The target is a DUF1292 domain-containing protein from Ligilactobacillus salivarius.

Target sequence: MKINFKDEKTEDIYKVGNVIKDECNILYLITTNSDGGYSVIDLSNNQVFGTYKTLEDLIMNIGDEGDKLINVEINEI

Starting binder, a nanobody numbered sequentially along its chain: QVKLEESGGGLVQAGGSLRLSCAASGSTFNIYNTGWFRQAPGKEREFVADIVVGNGNTYYADSVKGRFTIYRDNYKNTVYLQMNSLKPEDTAVYYCNAGIQGVRTRYWGQGTQVTVSS

In silico complex, binder last:
């Protein structure tokens, strides 16, 4: 498989408030938590995927070149 | 490392049923979810079903809802895909996969062929 993402910066997309889409179309939300750390929330499965003390630790553990930052909106229906 | 072995594939007539099994071994303690993808010749691999270990939630592709059921063995590290009302378009190699808690690593099985004849 060839991936042509020369202009994407995977490290830059892992920021609080961002929604990340992986190669399997699973959506993750990057958050802070009340204990001063960071969490990755699996929005597709409504579950905490992981918790990290620093954003650097988060990136080291979950960063993947196949991830894409996506723009999302939540609408009241 | 996690090692996954699929079984239960085969040839079946349309309208029939098969049950696939995915047995996980090795360092299985941190498995976050286990699921099934499938790939037909000349097509991209597509999601079929997933079960999350922590809460038991299940998810299905629209194309299989109501016909396929994913469930986990209460005893341990085996996940099943019950496939009912099979159609020729379900013909594919079915791959089990497992995701790991807190990291993006996924492990994949070797695949098992499912062929549905009319």
């Amino acid at each position: 498989m060839k991936i042509n993402f020369k202009d994407e910066k995977t490290e830059d997309i892992y920021k609080v408030g961002n929604v990340i889409k992986d190669e399997c179309n699973i959506l993750y939300l990057i958050t802070t938590n009340s204990d001063g750390g960071y969490s990755v929330i699996d929005l597709s499965n409504n579950q905490v995927f992981g918790t990290y003390k620093t954003l650097e630790d988060l990136i080291m553990n979950i960063g993947d070149e196949g991830d894409k930052l996506i723009n999302v909106e939540i609408n009241e229906i | 490392q996690v090692k996954l072995e699929e079984s239960g594939g085969g040839l079946v007539q349309a309208g029939g049923s098969l049950r696939l099994s995915c047995a996980a071994s090795g360092s299985t303690f941190n498995i976050y979810n286990t699921g099934w993808f499938r790939q037909a010749p000349g097509k991209e691999r597509e999601f079929v079903a997933d079960i999350v270990v922590g809460n038991g939630n299940t998810y299905y592709a629209d194309s299989v809802k109501g016909r396929f059921t994913i469930y986990r063995d209460n005893y341990k590290n085996t996940v099943y895909l019950q496939m009912n009302s099979l159609k020729p378009e379900d013909t594919a190699v079915y791959y089990c996969n497992a995701g790991i808690q807190g990291v993006r690593t996924r492990y994949w099985g070797q695949g098992t062929q499912v062929t549905v004849s009319s």

Every structure and effect described here was computed, with each effect judged from a predicted interface and none measured.

## Trial 1: R104→S

The starting binder served as the template, the best design so far against which a variant was compared. Its CDR3 residue R104 formed a salt bridge with target D67, lay against I62 and D64, and shared a backbone hydrogen bond with N61. With R104→S, the predicted interaction was undermined. The variant could not be placed reliably on the target, probably because serine has neither the reach nor the charge to engage this acidic loop.

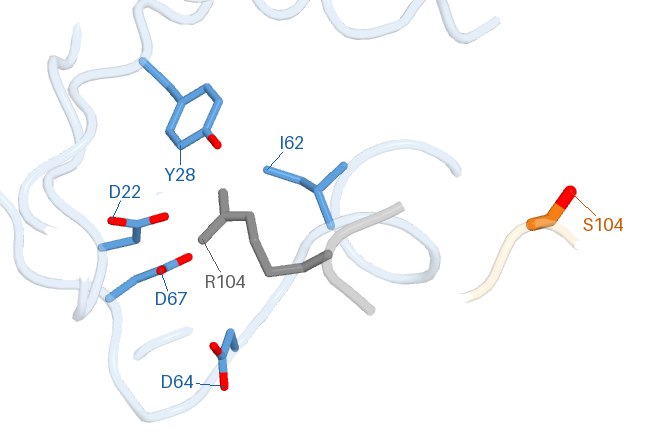
R104→S near target I62, D64 and D67, with the old side chain gray, the new one orange and target residues blue. Only one of the repeated predictions is pictured each time, with dashes for its possible hydrogen bonds; the discussion ignores those that don't recur across predictions.

## Trial 2: D50→G and N55→F

In the binder's CDR2, D50 had no lasting target contact, and N55 only grazed target N45, N46 and Q47. For D50→G with N55→F, the model expected binding to fall. No dependable binding arrangement emerged. Glycine may have loosened the binder, or phenylalanine may have suited the polar patch poorly, but the effects could not be separated.

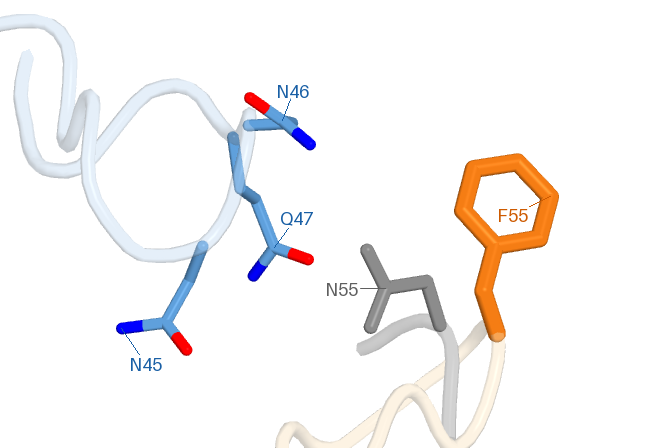
N55→F beside target N45, N46 and Q47.

## Trial 3: Y32→D and Y59→D

Binder Y32, in CDR1, rested on target Q47 and F49, while Y59, in CDR2, lay against target N45 and hydrogen-bonded to the backbone of S44. The predicted effect of changing both to aspartate was reduced engagement. The binder's position became uncertain. Short carboxylates plausibly could not replace the broad rings, and they added negative charge facing an already acidic target.

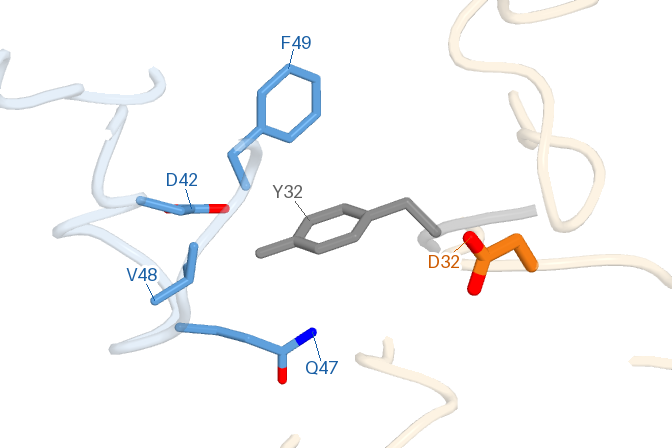
Y32→D with target D42, Q47 and F49.

## Trial 4: Q101→E

In the binder's CDR3, Q101 hydrogen-bonded to the backbone of target F49. Swapping in glutamate gave a weaker predicted binder, with no well-defined placement. The side chains are nearly the same shape, but glutamine's amide can donate a hydrogen bond and a charged glutamate cannot. Losing a donor beside the target's strand, or gaining a charge there, was the likely cost.

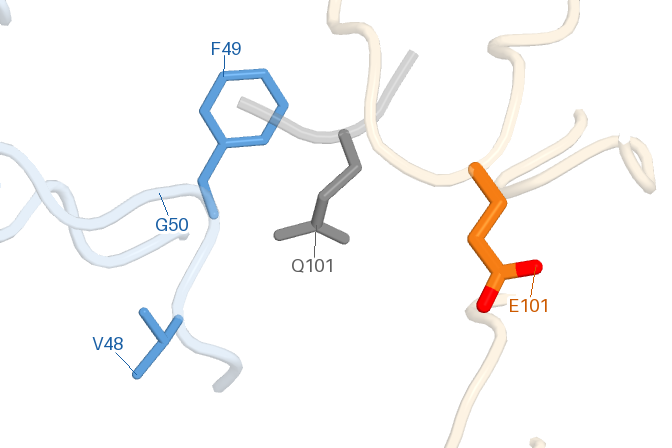
Q101→E alongside target V48, F49 and G50.

## Trial 5: G54→L and N55→D

Both binder positions lay at the fringe of the interface, G54 brushing target Q47 and N55 brushing N45, N46 and Q47. The pair G54→L and N55→D was predicted to preserve the template's affinity. L54 settled against target Q47, D55 only skimmed N45, and binder framework residue F47 met target C24. The added contacts brought no clear benefit, and the substitutions were not kept.

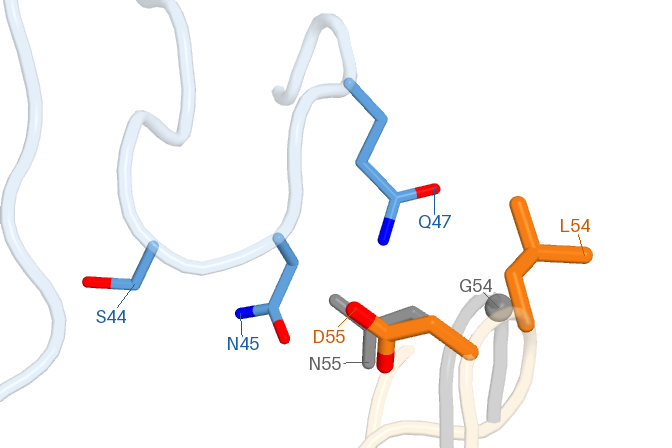
G54→L and N55→D near target S44, N45 and Q47.

## Trial 6: Y32→R and G102→T

Binder Y32 covered target Q47 and F49, while the backbone of G102, in CDR3, hydrogen-bonded to the backbone of target F49 and to Y52. Predicted binding by the Y32→R, G102→T variant trailed that of the template. Its docking was unreliable. A branched side chain at 102 might have obstructed the close approach of the backbones, although losing the ring at 32 could also account for the result.

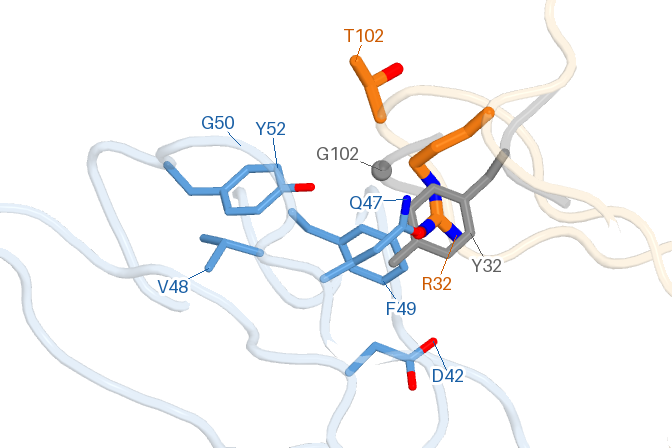
Y32→R and G102→T with target D42, Q47, F49 and Y52.

## Trial 7: Y32→R and Q101→L

Here Y32→R was paired with Q101→L, altering the binder's ring on target Q47 and F49 and its hydrogen-bonding partner for the F49 backbone. Owing to these substitutions, the modelled interaction was weakened, and no convincing complex formed. Leucine's side chain cannot hydrogen-bond, which fitted the reading that an amide mattered at 101, but the arginine may have contributed too.

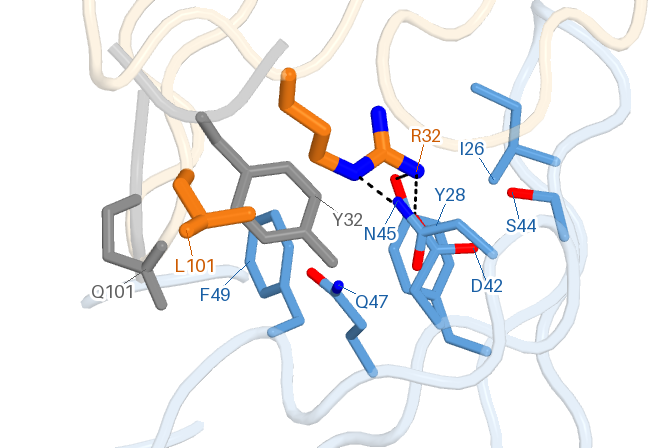
Y32→R and Q101→L with target D42, Q47 and F49.

## Trial 8: Y32→P and Y59→P

Proline replaced binder Y32, which lay on target Q47 and F49, and Y59, which engaged target S44 and N45. For this pair, binding was expected to drop. The model found no trustworthy orientation. Proline removes both the ring and a backbone hydrogen-bond donor, so lost contacts and a distorted binder were both possible causes.

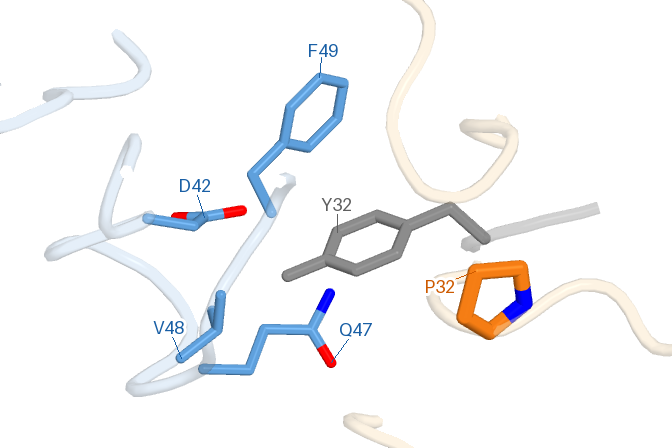
Y32→P near target D42, Q47 and F49.

## Trial 9: Y32→L and R104→I

Aliphatic side chains replaced binder Y32, beside target Q47 and F49, and R104, which reached past target I62 to D67. The computed effect was poorer engagement than the template's, with the binding geometry unresolved. Isoleucine cannot form the salt bridge, and that loss alone might have sufficed, so the trial said little about leucine at 32.

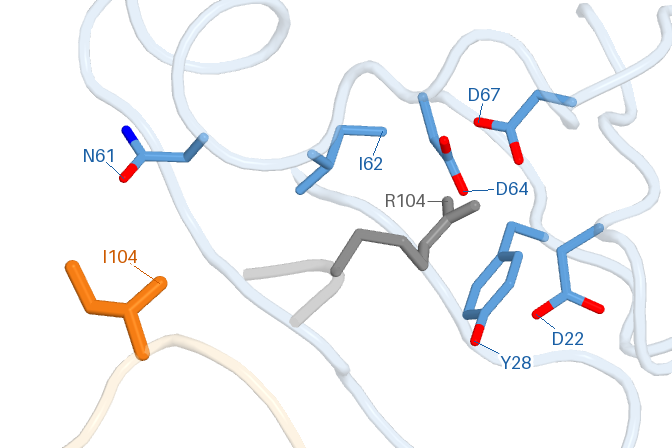
R104→I near target N61, I62, D64 and D67.

## Trial 10: V52→N and G54→A

In the binder's CDR2, V52 leaned on target N45 and G54 made only glancing contact with Q47. Introducing V52→N and G54→A left a weaker predicted binder that could not be positioned with confidence. The contacts did not explain this. The larger leucine had been tolerated at 54 in trial 5, so simple crowding by alanine seemed unlikely.

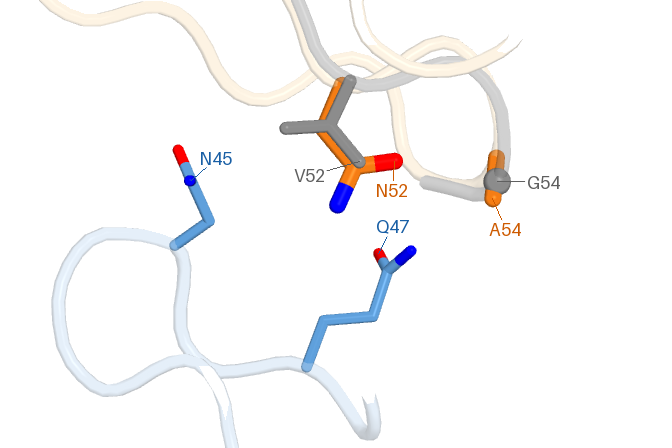
V52→N and G54→A beside target N45 and Q47.

## Trial 11: G102→L and V103→N

Binder G102 hydrogen-bonded through its backbone to target F49 and Y52, and its neighbor V103 touched the helical target residue N61. Compared with the template, G102→L with V103→N was predicted to reduce affinity. No settled complex resulted. As in trial 6, a side chain at 102 may have disturbed the backbone pairing, though neither trial changed the glycine alone.

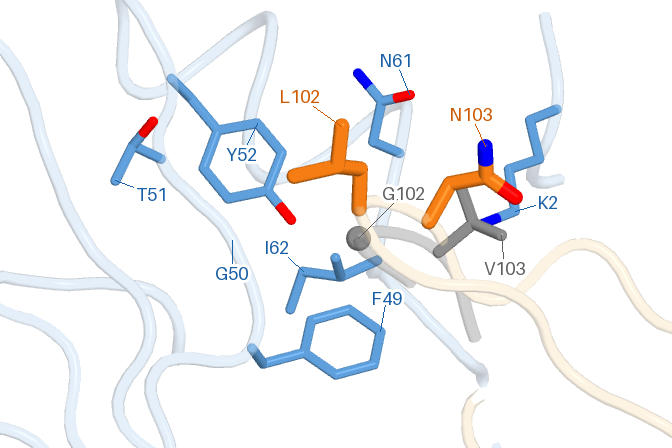
G102→L and V103→N with target F49, G50, Y52 and N61.

## Trial 12: N55→R and N57→S

These CDR2 asparagines of the binder lightly touched target N45, with N55 also near N46 and Q47. Modelled binding by the N55→R, N57→S variant fell short of the template's, and its placement was doubtful. Such slight original contacts offered little explanation, although a bulky residue at 55 had also accompanied the decline in trial 2.

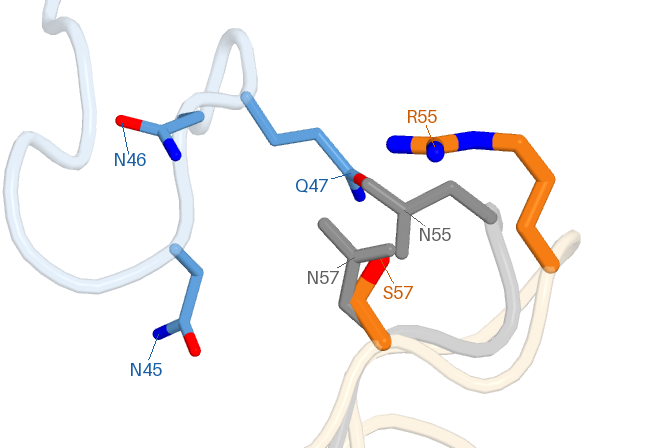
N55→R and N57→S near target N45, N46 and Q47.

## Trial 13: R104→Y

Tyrosine replaced the binder arginine that contacted target N61, I62 and D64 and paired with D67. As a result, the predicted interaction suffered, and the model gave no credible docking. Tyrosine is large and can hydrogen-bond, but it is uncharged. Together with the serine result, this suggested that the site called for a long, positive side chain and that bulk was no substitute.

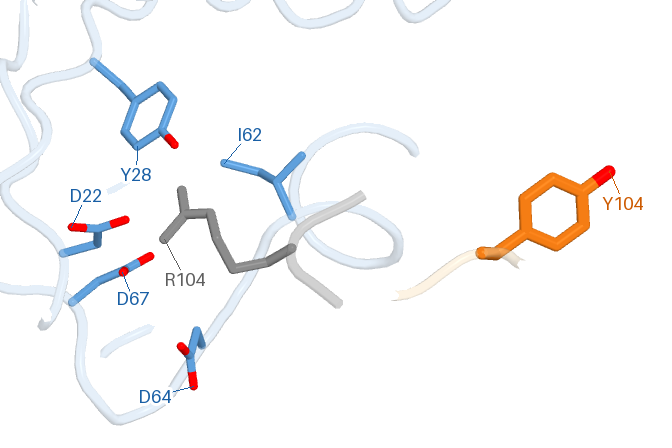
R104→Y near target Y28, I62, D64 and D67.

## Trial 14: G99→M

Binder G99, in CDR3, made no regular contact with the target. For G99→M, the model expected binding to rise. The methionine lay against target F49, and its flexible, nonpolar side chain probably filled vacant space beside that ring. Elsewhere, binder N55 and N57 gained hydrogen bonds to target N45 and binder F47 met target C24, while binder V103 lost its contact with target N61. This variant became the template.

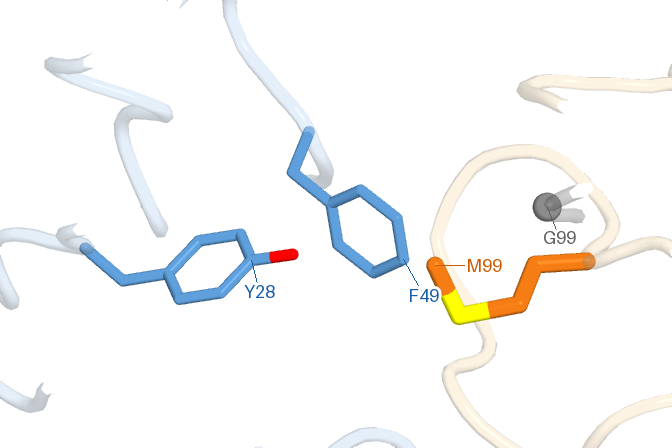
G99→M with target Y28 and F49.

## Trial 15: Y32→D and Y59→F

In the new template, binder Y32 hydrogen-bonded to target D42 and Q47 and rested on D42 and F49. Binder Y59 lay against target I26 and N45 and hydrogen-bonded to N45 and the S44 backbone. The predicted effect of Y32→D with Y59→F was a large loss of engagement. No reliable complex remained. Aspartate would likely be repelled by target D42, and phenylalanine kept the ring but lacked the hydroxyl, so either substitution could have been costly.

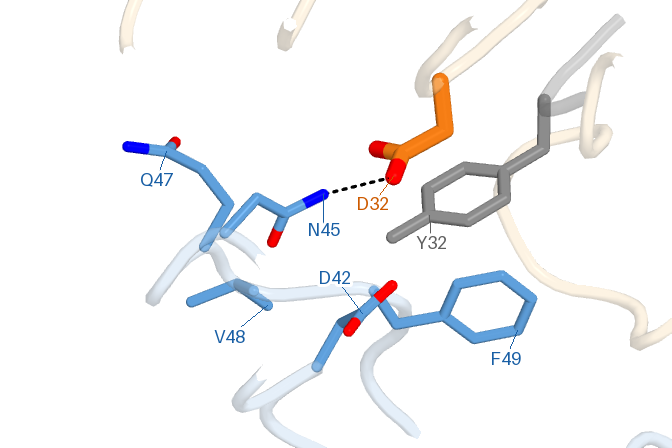
Y32→D with target D42, Q47 and F49.

## Trial 16: V52→L

Binder V52 still sat against target N45. Swapping in leucine produced a weaker predicted binder. L52 touched target Q47 as well as N45, binder N55 engaged Q47, and binder F37 reached target C24. However, binder N55 and N57 lost their hydrogen bonds to target N45, and binder Y32 no longer rested on D42. The larger nonpolar group apparently disrupted a polar network worth more than the contacts it added.

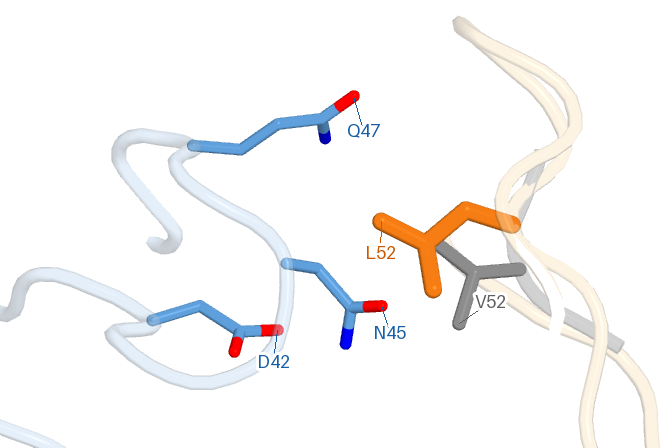
V52→L among target D42, N45 and Q47.

## Trial 17: T28→I and V52→N

Binder T28, in CDR1, had no persistent target contact, whereas V52 leaned on target N45. Relative to the template, T28→I with V52→N was predicted to enhance affinity. I28 also stayed off the target. N52 kept the contact with target N45 and added a hydrogen bond to Q47, against which binder Y32 now rested.

An amide plausibly suited this polar patch, but V52→N was never tested alone. It had also appeared in the weaker variant of trial 10, so any benefit probably depended on the accompanying residues. Both substitutions entered the template.

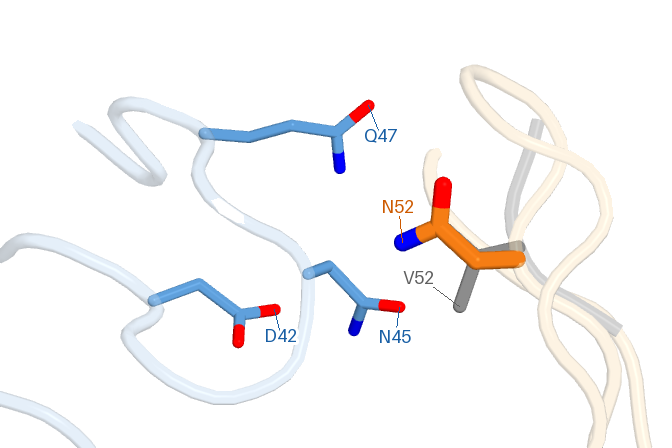
V52→N among target D42, N45 and Q47.

## Trial 18: F29→S and N33→S

Neither F29 nor N33, in the binder's CDR1, touched the target consistently. Predicted binding by the F29→S, N33→S variant surpassed that of the template. The serines made no steady contacts either. Binder M99 regained its contact with target F49, which had lapsed in the template, and binder Y32 lost its hydrogen bond to target Q47. The gain was presumably indirect, perhaps through a change in loop shape, and both substitutions were kept.

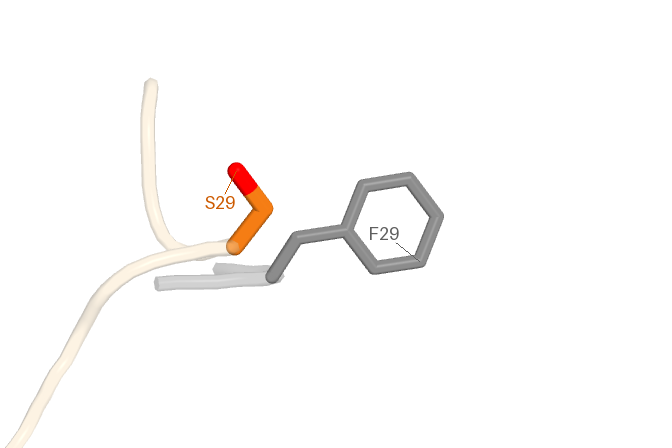
F29→S in the binder, with no target residue close enough to be drawn.

## The resulting design

The best design carried T28→I, F29→S, N33→S, V52→N and G99→M. It was predicted to bind far better than the starting binder, although its modelled interface was only moderately certain.

Final sequence: QVKLEESGGGLVQAGGSLRLSCAASGSISNIYSTGWFRQAPGKEREFVADINVGNGNTYYADSVKGRFTIYRDNYKNTVYLQMNSLKPEDTAVYYCNAMIQGVRTRYWGQGTQVTVSS

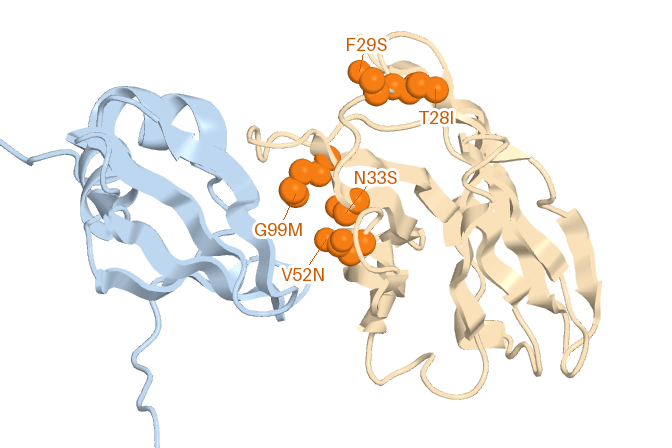
The final complex, with the target pale blue, the binder pale orange and side chains differing from the start shown as orange spheres.

The predictions favored a binder whose CDR3 followed the target strand around F49, with a nonpolar methionine at 99 against the ring, a neutral amide at 101 bonding to the V48 and F49 backbone, and glycine at 102 for close backbone pairing. At 104 they favored arginine, long enough to lie along target Y28, F49 and I62 and charged to pair with D67.

Around target D42, S44, N45 and Q47, the favored side chains combined packing with hydrogen bonding: tyrosines at binder positions 32 and 59, and asparagines at 52, 55 and 57. Binder framework residues F37 and F47 covered target C24, and binder R45 formed a salt bridge with target E23, though these positions were never varied.

The predictions argued most directly against uncharged residues at binder position 104, a carboxylate at 101 and leucine at 52. Replacing either tyrosine, adding a side chain at 102 or placing a bulky one at 55 also appeared unfavorable, but that evidence came only from paired substitutions.